# Substitutions in a minibinder against a Clostridium flavin reductase like protein

The target is a flavin reductase like domain-containing protein from Clostridium.

Target sequence: MKDTFTFDLENMMDNLYRGGAFFTVGDKNKANTMTISWGSIGFMWKKPMFMALIRESRYSNEFLGKNKTYTVSIPHKGTMKEALKICGTKSGRDIDKEKEAGIKFIPSKIVETPIVEGCEKYYECRVVFKQEMDLSNIDEQIKINCYPENETKHILYFGEILTQY

Starting binder: GPVLERILELADNLGDEKLAEAIKREIREAFFQYETSELTKDQSIQKMRNTLEKFKKQYVDDFYFNLMMLVEELHSTLN

In silico complex, binder last:
Amino acid sequence: MKDTFTFDLENMMDNLYRGGAFFTVGDKNKANTMTISWGSIGFMWKKPMFMALIRESRYSNEFLGKNKTYTVSIPHKGTMKEALKICGTKSGRDIDKEKEAGIKFIPSKIVETPIVEGCEKYYECRVVFKQEMDLSNIDEQIKINCYPENETKHILYFGEILTQY
Amino acid sequence: GPVLERILELADNLGDEKLAEAIKREIREAFFQYETSELTKDQSIQKMRNTLEKFKKQYVDDFYFNLMMLVEELHSTLN
């Protein structure tokens, strides 16, 4: 059934891992997007979740302090590669990502946060929990590989999937 | 092998064709030098790490670490 959170999950996680997705925050007045590859879809607290890892340094964190919703827009496999690069290497503090990446924010179905037009799959999420990482509790090899001194730790955002399509 | 193929596939998703080709060329070269015994396993893997680091600011942070993880997986699979 296309309306359950488990629909096409294997393909969507593969697209996230290999190609990335647009993690979008804000509302119609001001939105920001950034490219992510790290995330998980699961079932916790009797709710479907899209869990995202966002480095503390990212502009999107400022938006999530105000609006507690985000969307994840997953491109069709092999598409929007340049847009994903721009949205993942440049800060929305410095550029207008819609213009520079050639993407368009359009209204989502339920949350105030827009989606990125032209993607294969959308998850509209409400943050129900966040956790700042404590690097003393992480596997040593992961710490070495992903958190050298010049990289910030992540904030773990647990977003209830309110709808997906 | 299959880990090398995954590295090359992921590089194709960096969103910059010129960058992807540069990274793939250097990764293939390092692997070829290992296969022909011009480089040891450790030297070849270090050359691959250096390639990824050299271009780190030109591609998405998550992909840099995804590629580094695959290079470490490749290291563990080589003789």
């Amino acid at each position: 059934m296309k309306d359950t959170f488990t629909f096409d999950l294997e393909n969507m996680m593969d697209n996230l891992y290999r190609g990335g997705a647009f993690f979008t925050v804000g509302d119609k007045n001001k939105a920001n997007t950034m490219t992510i590859s790290w995330g998980s879809i699961g079932f916790m607290w009797k709710k479907p979740m899209f869990m995202a890892l966002i480095r503390e340094s990212r502009y999107s964190n400022e938006f999530l302090g105000k609006n507690k919703t985000y969307t994840v827009s997953i491109p069709h496999k092999g598409t929007m590669k340049e847009a994903l690069k721009i949205c993942g290497t440049k800060s929305g503090r410095d550029i207008d990502k819609e213009k520079e990446a050639g993407i368009k924010f359009i209204p989502s179905k339920i949350v105030e946060t827009p989606i990125v037009e032209g993607c294969e799959k959308y998850y509209e999420c409400r943050v129900v929990f966040k956790q700042e990482m404590d690097l003393s509790n992480i596997d040593e090899q992961i710490k070495i590989n992903c958190y050298p001194e010049n990289e910030t730790k992540h904030i773990l955002y647990f977003g209830e999937i309110l709808t997906q399509y | 092998g299959p880990v090398l193929e995954r590295i090359l596939e992921l590089a194709d998703n960096l969103g910059d064709e010129k960058l992807a080709e540069a990274i793939k060329r250097e990764i293939r070269e390092a692997f070829f030098q290992y296969e022909t015994s011009e480089l040891t396993k450790d030297q070849s893997i270090q050359k691959m790490r250096n390639t990824l680091e050299k271009f780190k600011k030109q591609y998405v942070d998550d992909f840099y670490f995804n590629l580094m993880m695959l290079v470490e997986e490749l290291h563990s699979t080589l003789n």

All structures and binding outcomes here are computed from models, not measured.

## Round 1: R6E

Binder R6, in helix 1, hydrogen bonds to target Y17. How does R6E compare with the starting design?

Prediction: It probably outperforms it by a wide margin, and becomes the incumbent. E6 keeps the hydrogen bond, and both it and binder L10 now rest against target Y17. Removing a positive charge near target R18 may let the helix settle more closely.

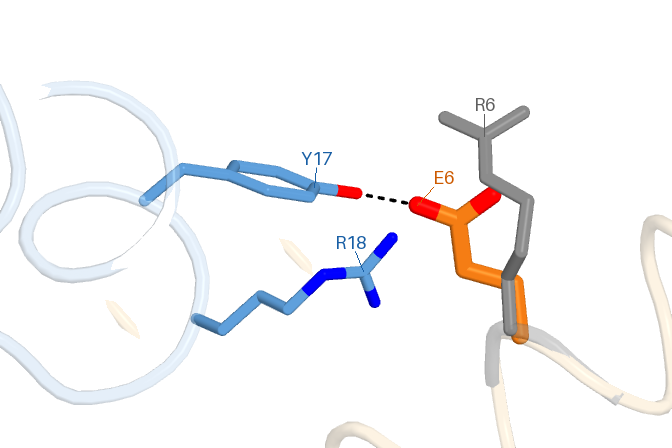
R6E near target Y17 and R18, with the old side chain gray, the new one orange and target residues blue. Here and below, any dashes link polar atoms that lie close in one sampled model; the text counts only contacts that most of the models share.

## Round 2: N13D

Binder N13, in helix 1, lies against target R18 and hydrogen bonds to its backbone and to target K81. Might N13D be expected to bind more poorly?

Prediction: Yes, far poorer binding is expected, so N13 stays. D13 forms a salt bridge with R18 but loses those hydrogen bonds, and binder L10 leaves target Y17. Unlike an amide, a carboxylate cannot donate a hydrogen bond, which likely outweighs the new charge pairing.

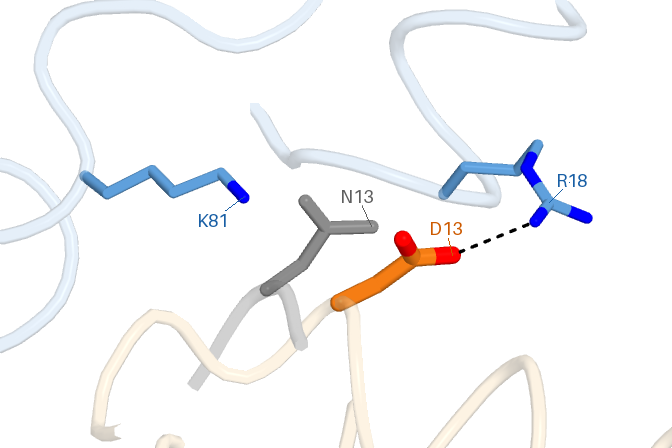
N13D with target R18 and K81.

## Round 3: N13W

N13W replaces the same amide, bonded to target R18 and K81, with a bulky aromatic group. Is it true that binding would be unaffected?

Prediction: No, modelled binding drops sharply, and the incumbent stands. W13 touches target R18, G19, K77 and G78 but makes no hydrogen bond to them. Broader contact apparently cannot replace asparagine's polar links.

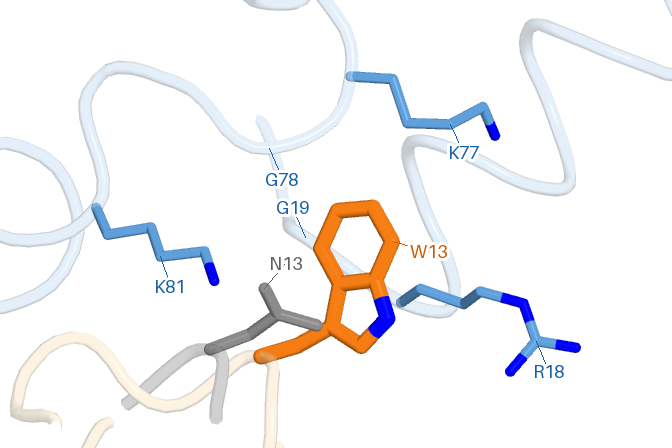
N13W with target R18, G19, K77, G78 and K81.

## Round 4: D62H

Binder D62, in helix 4, sits against target loop residues S37 and W38 and hydrogen bonds to their backbone. How does D62H fare against the incumbent?

Prediction: It probably falls far short, and is dropped. H62 still touches the loop but loses the backbone bonds, suggesting that this site needs a carboxylate. Among other shifts, binder E9 loses its salt bridge to target R18, and binder N13 its bond to target K81.

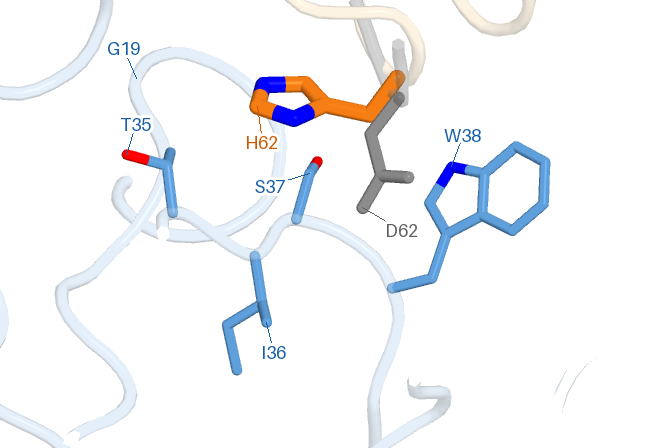
D62H with target I36, S37 and W38.

## Round 5: F65G

The ring of binder F65, in helix 4, contacts target W38, N145, C146 and E151. Might F65G weaken binding?

Prediction: No; it should bind better, and is carried forward. G65 only grazes W38 and C146, while binder F63 shifts from target G20 toward R18. Lost contact does not explain a gain, and glycine usually destabilizes helices, though the ring may have been crowding this patch.

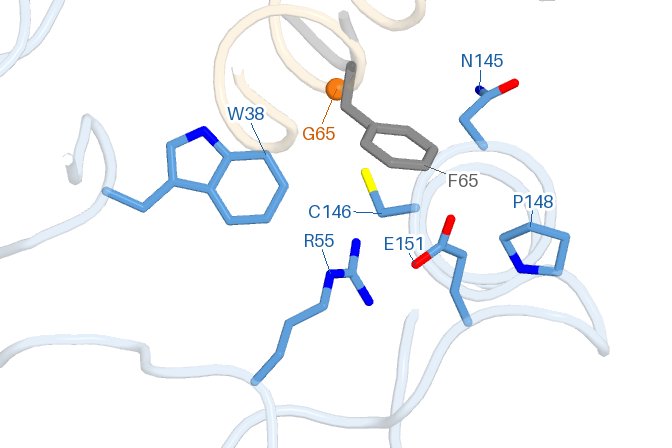
F65G with target W38, N145, C146 and E151.

## Round 6: E72S

Binder E72, further along helix 4, leans on target Q141. Would E72S leave binding unchanged?

Prediction: No, binding is expected to rise, making this the new incumbent. S72 stays against Q141 and adds a hydrogen bond to target N145. Binder R49 also bonds to N145, and binder M69 meets target C146. A short polar side chain plausibly fits this target helix more snugly.

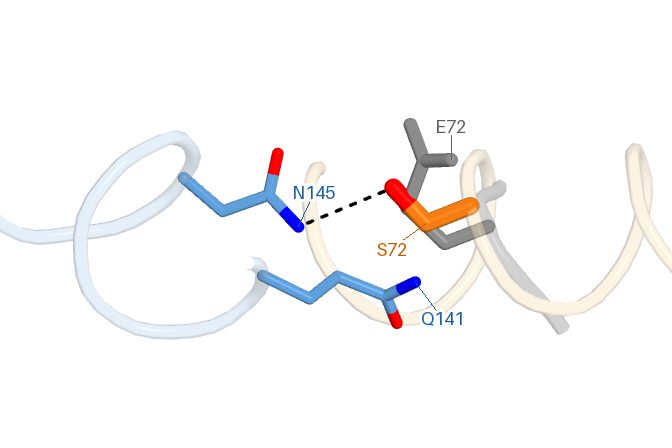
E72S with target Q141 and N145.

## Round 7: Y59I

Binder Y59, in the loop before helix 4, only brushes target T89. How does Y59I measure up to the incumbent?

Prediction: It probably does better, and is kept. I59 is just as marginal a contact. Binder V60 gains contact with target K85 and binder N66 with target W38, although hydrogen bonds to target Y17 and S37 disappear. The benefit may be indirect, through repositioning of the loop.

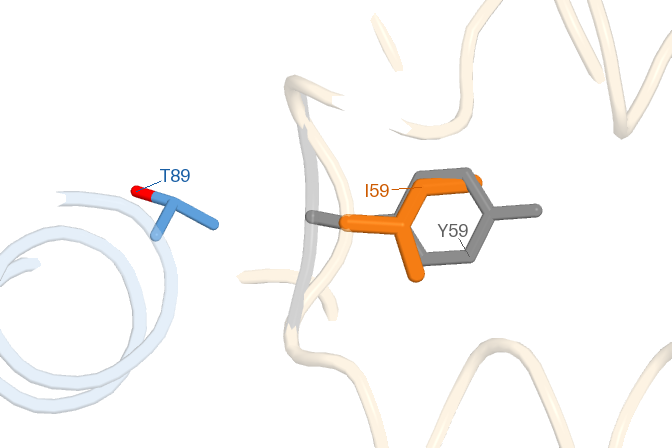
Y59I with target T89.

## Round 8: D62V

In the incumbent, binder D62 nestles against target I36, S37 and W38, still bonded to the loop backbone. Should D62V be expected to bind less well?

Prediction: Yes, weaker binding is expected, so D62 remains. V62 touches S37 and W38, but its nonpolar side chain cannot hydrogen bond, which is the likely cost. Binder N66 also sits less closely against W38.

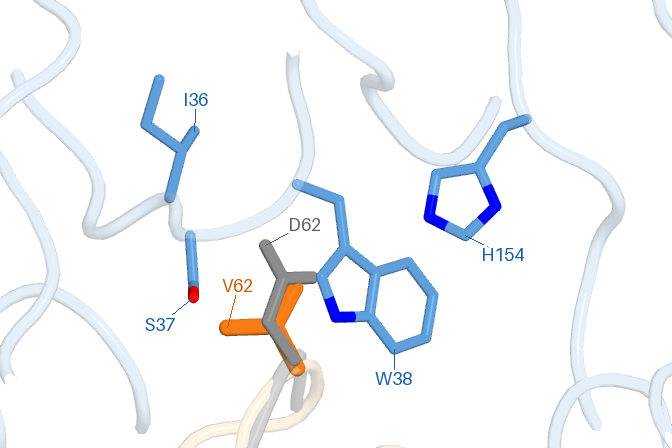
D62V with target I36, S37, W38 and H154.

## Round 9: L14H

Binder L14, in the loop after helix 1, scarcely reaches target K85. Is it true that L14H would make no difference?

Prediction: No, computed binding falls, and L14 is retained. H14 only skims target K81 and K85, but neighbouring binder N13 loses its hydrogen bond to K81. Leucine may help hold this end of the helix in position.

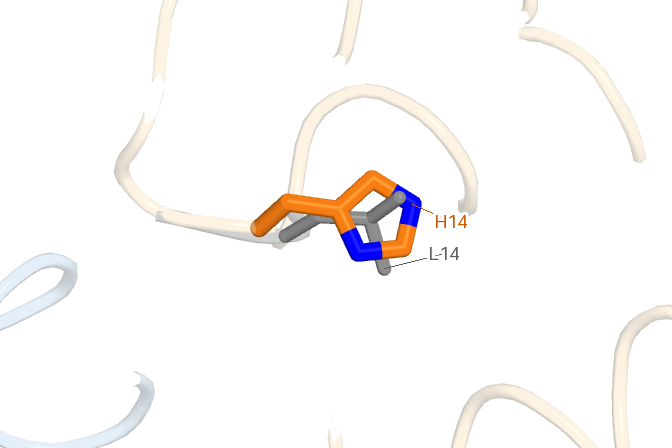
L14H, with no target residue close enough to draw.

## Round 10: N50D

Binder N50, in helix 3, has no lasting contact with the target. How does N50D compare with the incumbent?

Prediction: It probably matches the incumbent, which stays. D50 does not engage the target either, so the added charge presumably has little to act on.

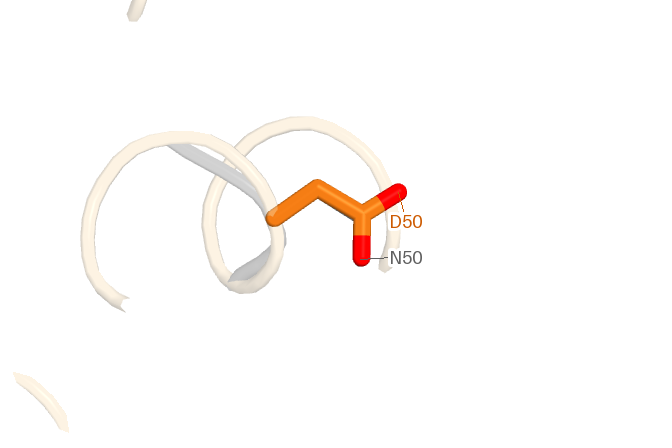
N50D, with no target residue near enough to show.

## Round 11: D62E

D62E lengthens the binder's acidic side chain that grips the backbone of target S37 and W38. Might this variant bind more poorly?

Prediction: No; binding should be similar, and the incumbent keeps D62. E62 preserves bonds to that backbone and adds one to target H154. Set beside histidine and valine, this suggests that the carboxylate matters more than its exact reach.

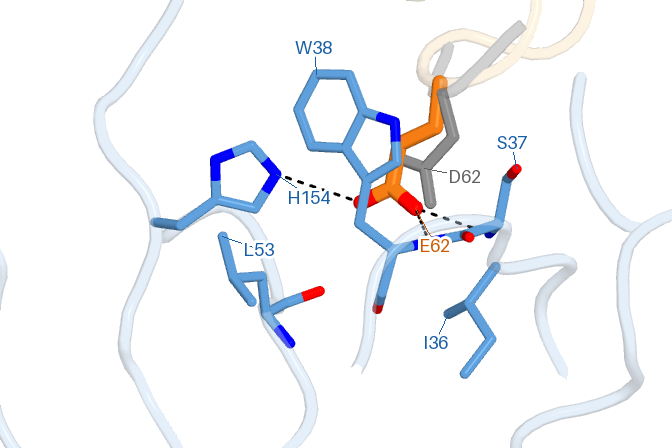
D62E with target S37, W38 and H154.

## Round 12: D62I

D62I puts a branched hydrocarbon where the binder's aspartate meets target I36, S37 and W38. Would binding be unaffected?

Prediction: No, a large drop is expected, and the substitution is discarded. I62 touches the same residues without hydrogen bonding, and binder F63 loses contact with target R18 and S37. Covering backbone polar groups without giving them a partner is probably costly.

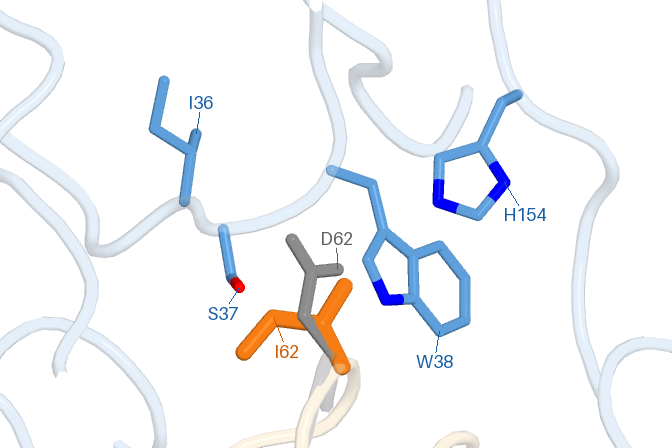
D62I with target I36, S37, W38 and H154.

## Round 13: F63R

Binder F63, in helix 4, lies across target R18, G19 and S37. Where does F63R stand relative to the incumbent?

Prediction: It is probably about level, and is not adopted. R63 keeps contact with G19 and S37 and hydrogen bonds to the backbone of R18 and G19. These polar links may offset the loss of the ring.

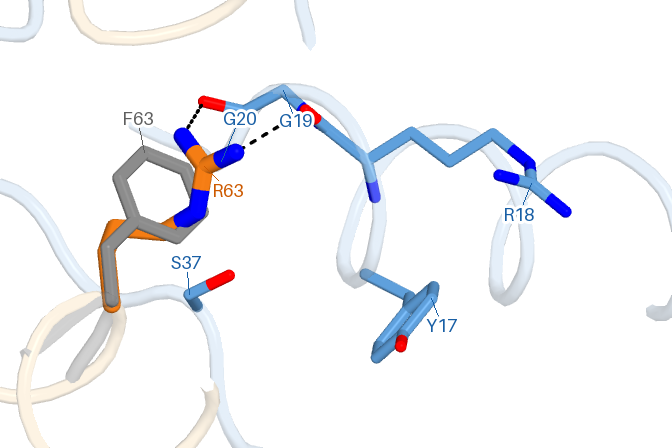
F63R with target R18, G19 and S37.

## Round 14: D42E

Binder D42, in helix 3, makes no consistent target contact. Might D42E reduce binding?

Prediction: No; binding should be much the same, and D42 stays. E42 also finds no regular partner, as seems natural for a conservative change outside the interface. Binder E6 regains its hydrogen bond to target Y17, without evident benefit.

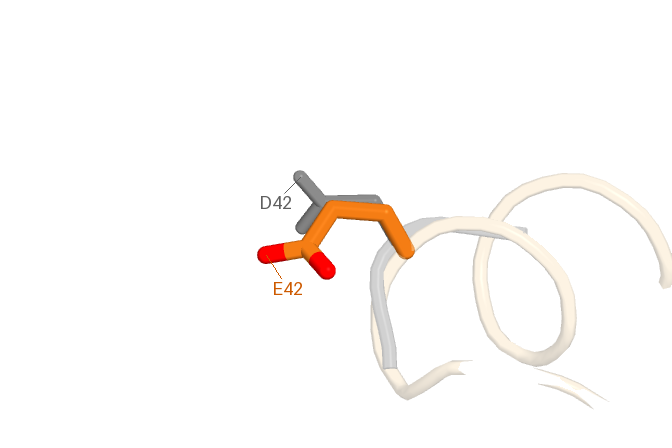
D42E, with no target residue close enough to appear.

## Round 15: D16Y

Binder D16, in the loop after helix 1, lies alongside target K85 and forms a salt bridge with it. Is it true that D16Y would leave binding as it is?

Prediction: No, modelled binding declines, so the incumbent holds. Y16 still touches K85 but cannot pair with its charge, the likely reason. Binder V60 also loses contact with K85, and binder N13 its bond to target K81.

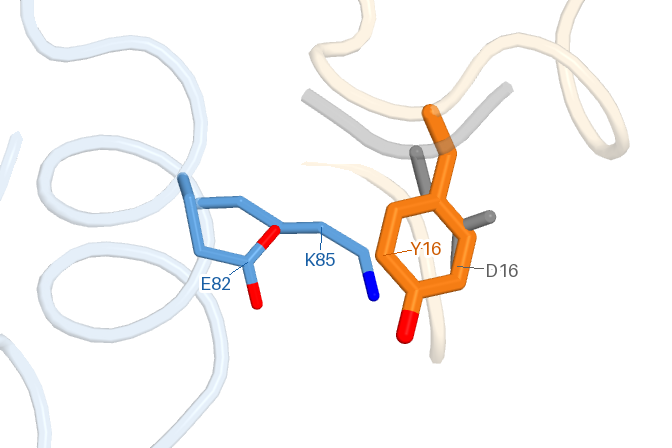
D16Y with target E82 and K85.

## Round 16: M68L

Binder M68, in helix 4, rests on target N145. How does M68L perform beside the incumbent?

Prediction: It probably performs about equally, and M68 is kept. L68 maintains the N145 contact, suggesting that a similarly sized nonpolar side chain serves as well.

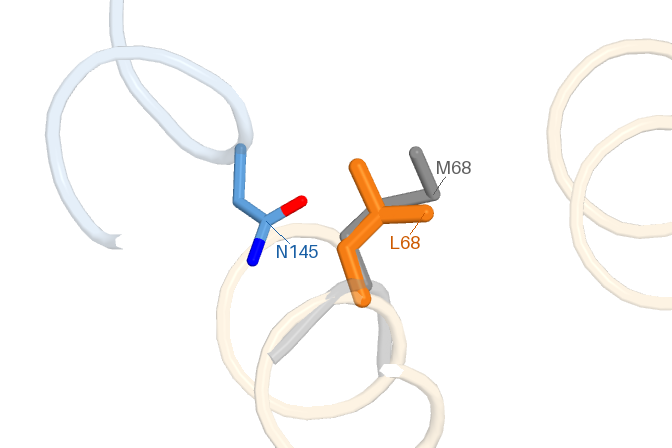
M68L with target N145.

## What the target wants from a binder

The best design overall carries R6E/Y59I/F65G/E72S. It is predicted to bind far better than the start, with a confidently modelled interface.

Final binder: GPVLEEILELADNLGDEKLAEAIKREIREAFFQYETSELTKDQSIQKMRNTLEKFKKQIVDDFYGNLMMLVSELHSTLN

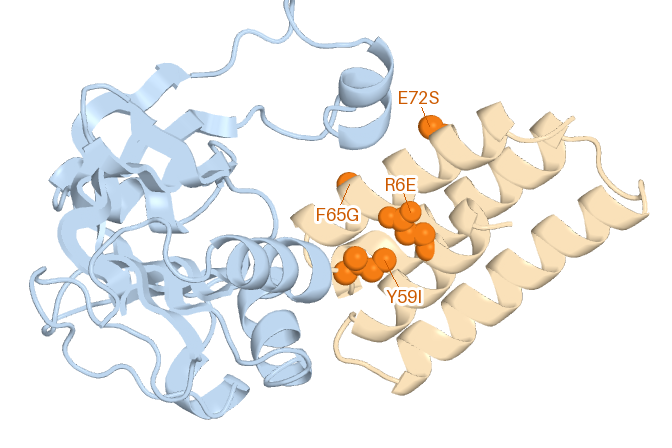
The final complex, with the target pale blue, the binder pale orange and side chains that differ from the start as orange spheres.

The predictions favor a carboxylate, D or E, at binder position 62 to bond with the backbone of target S37 and W38. They also favor asparagine at 13, linking target R18 and K81, and aspartate at 16, opposite target K85. Binder D61 forms salt bridges with target R55 and R58, and binder K56 with target E151, though neither position is varied here.

Around these anchors, the predictions prefer glutamate to arginine at binder position 6, isoleucine to tyrosine at 59, and small residues facing target N145: glycine at 65 and serine at 72. Position 63 accepts F or R, and 68 accepts M or L.

The binder changes they disfavor are H, V or I at 62, D or W at 13, Y at 16 and H at 14. Each sacrifices a hydrogen bond or salt bridge at an anchor, and in these models surface contact alone does not make up for it.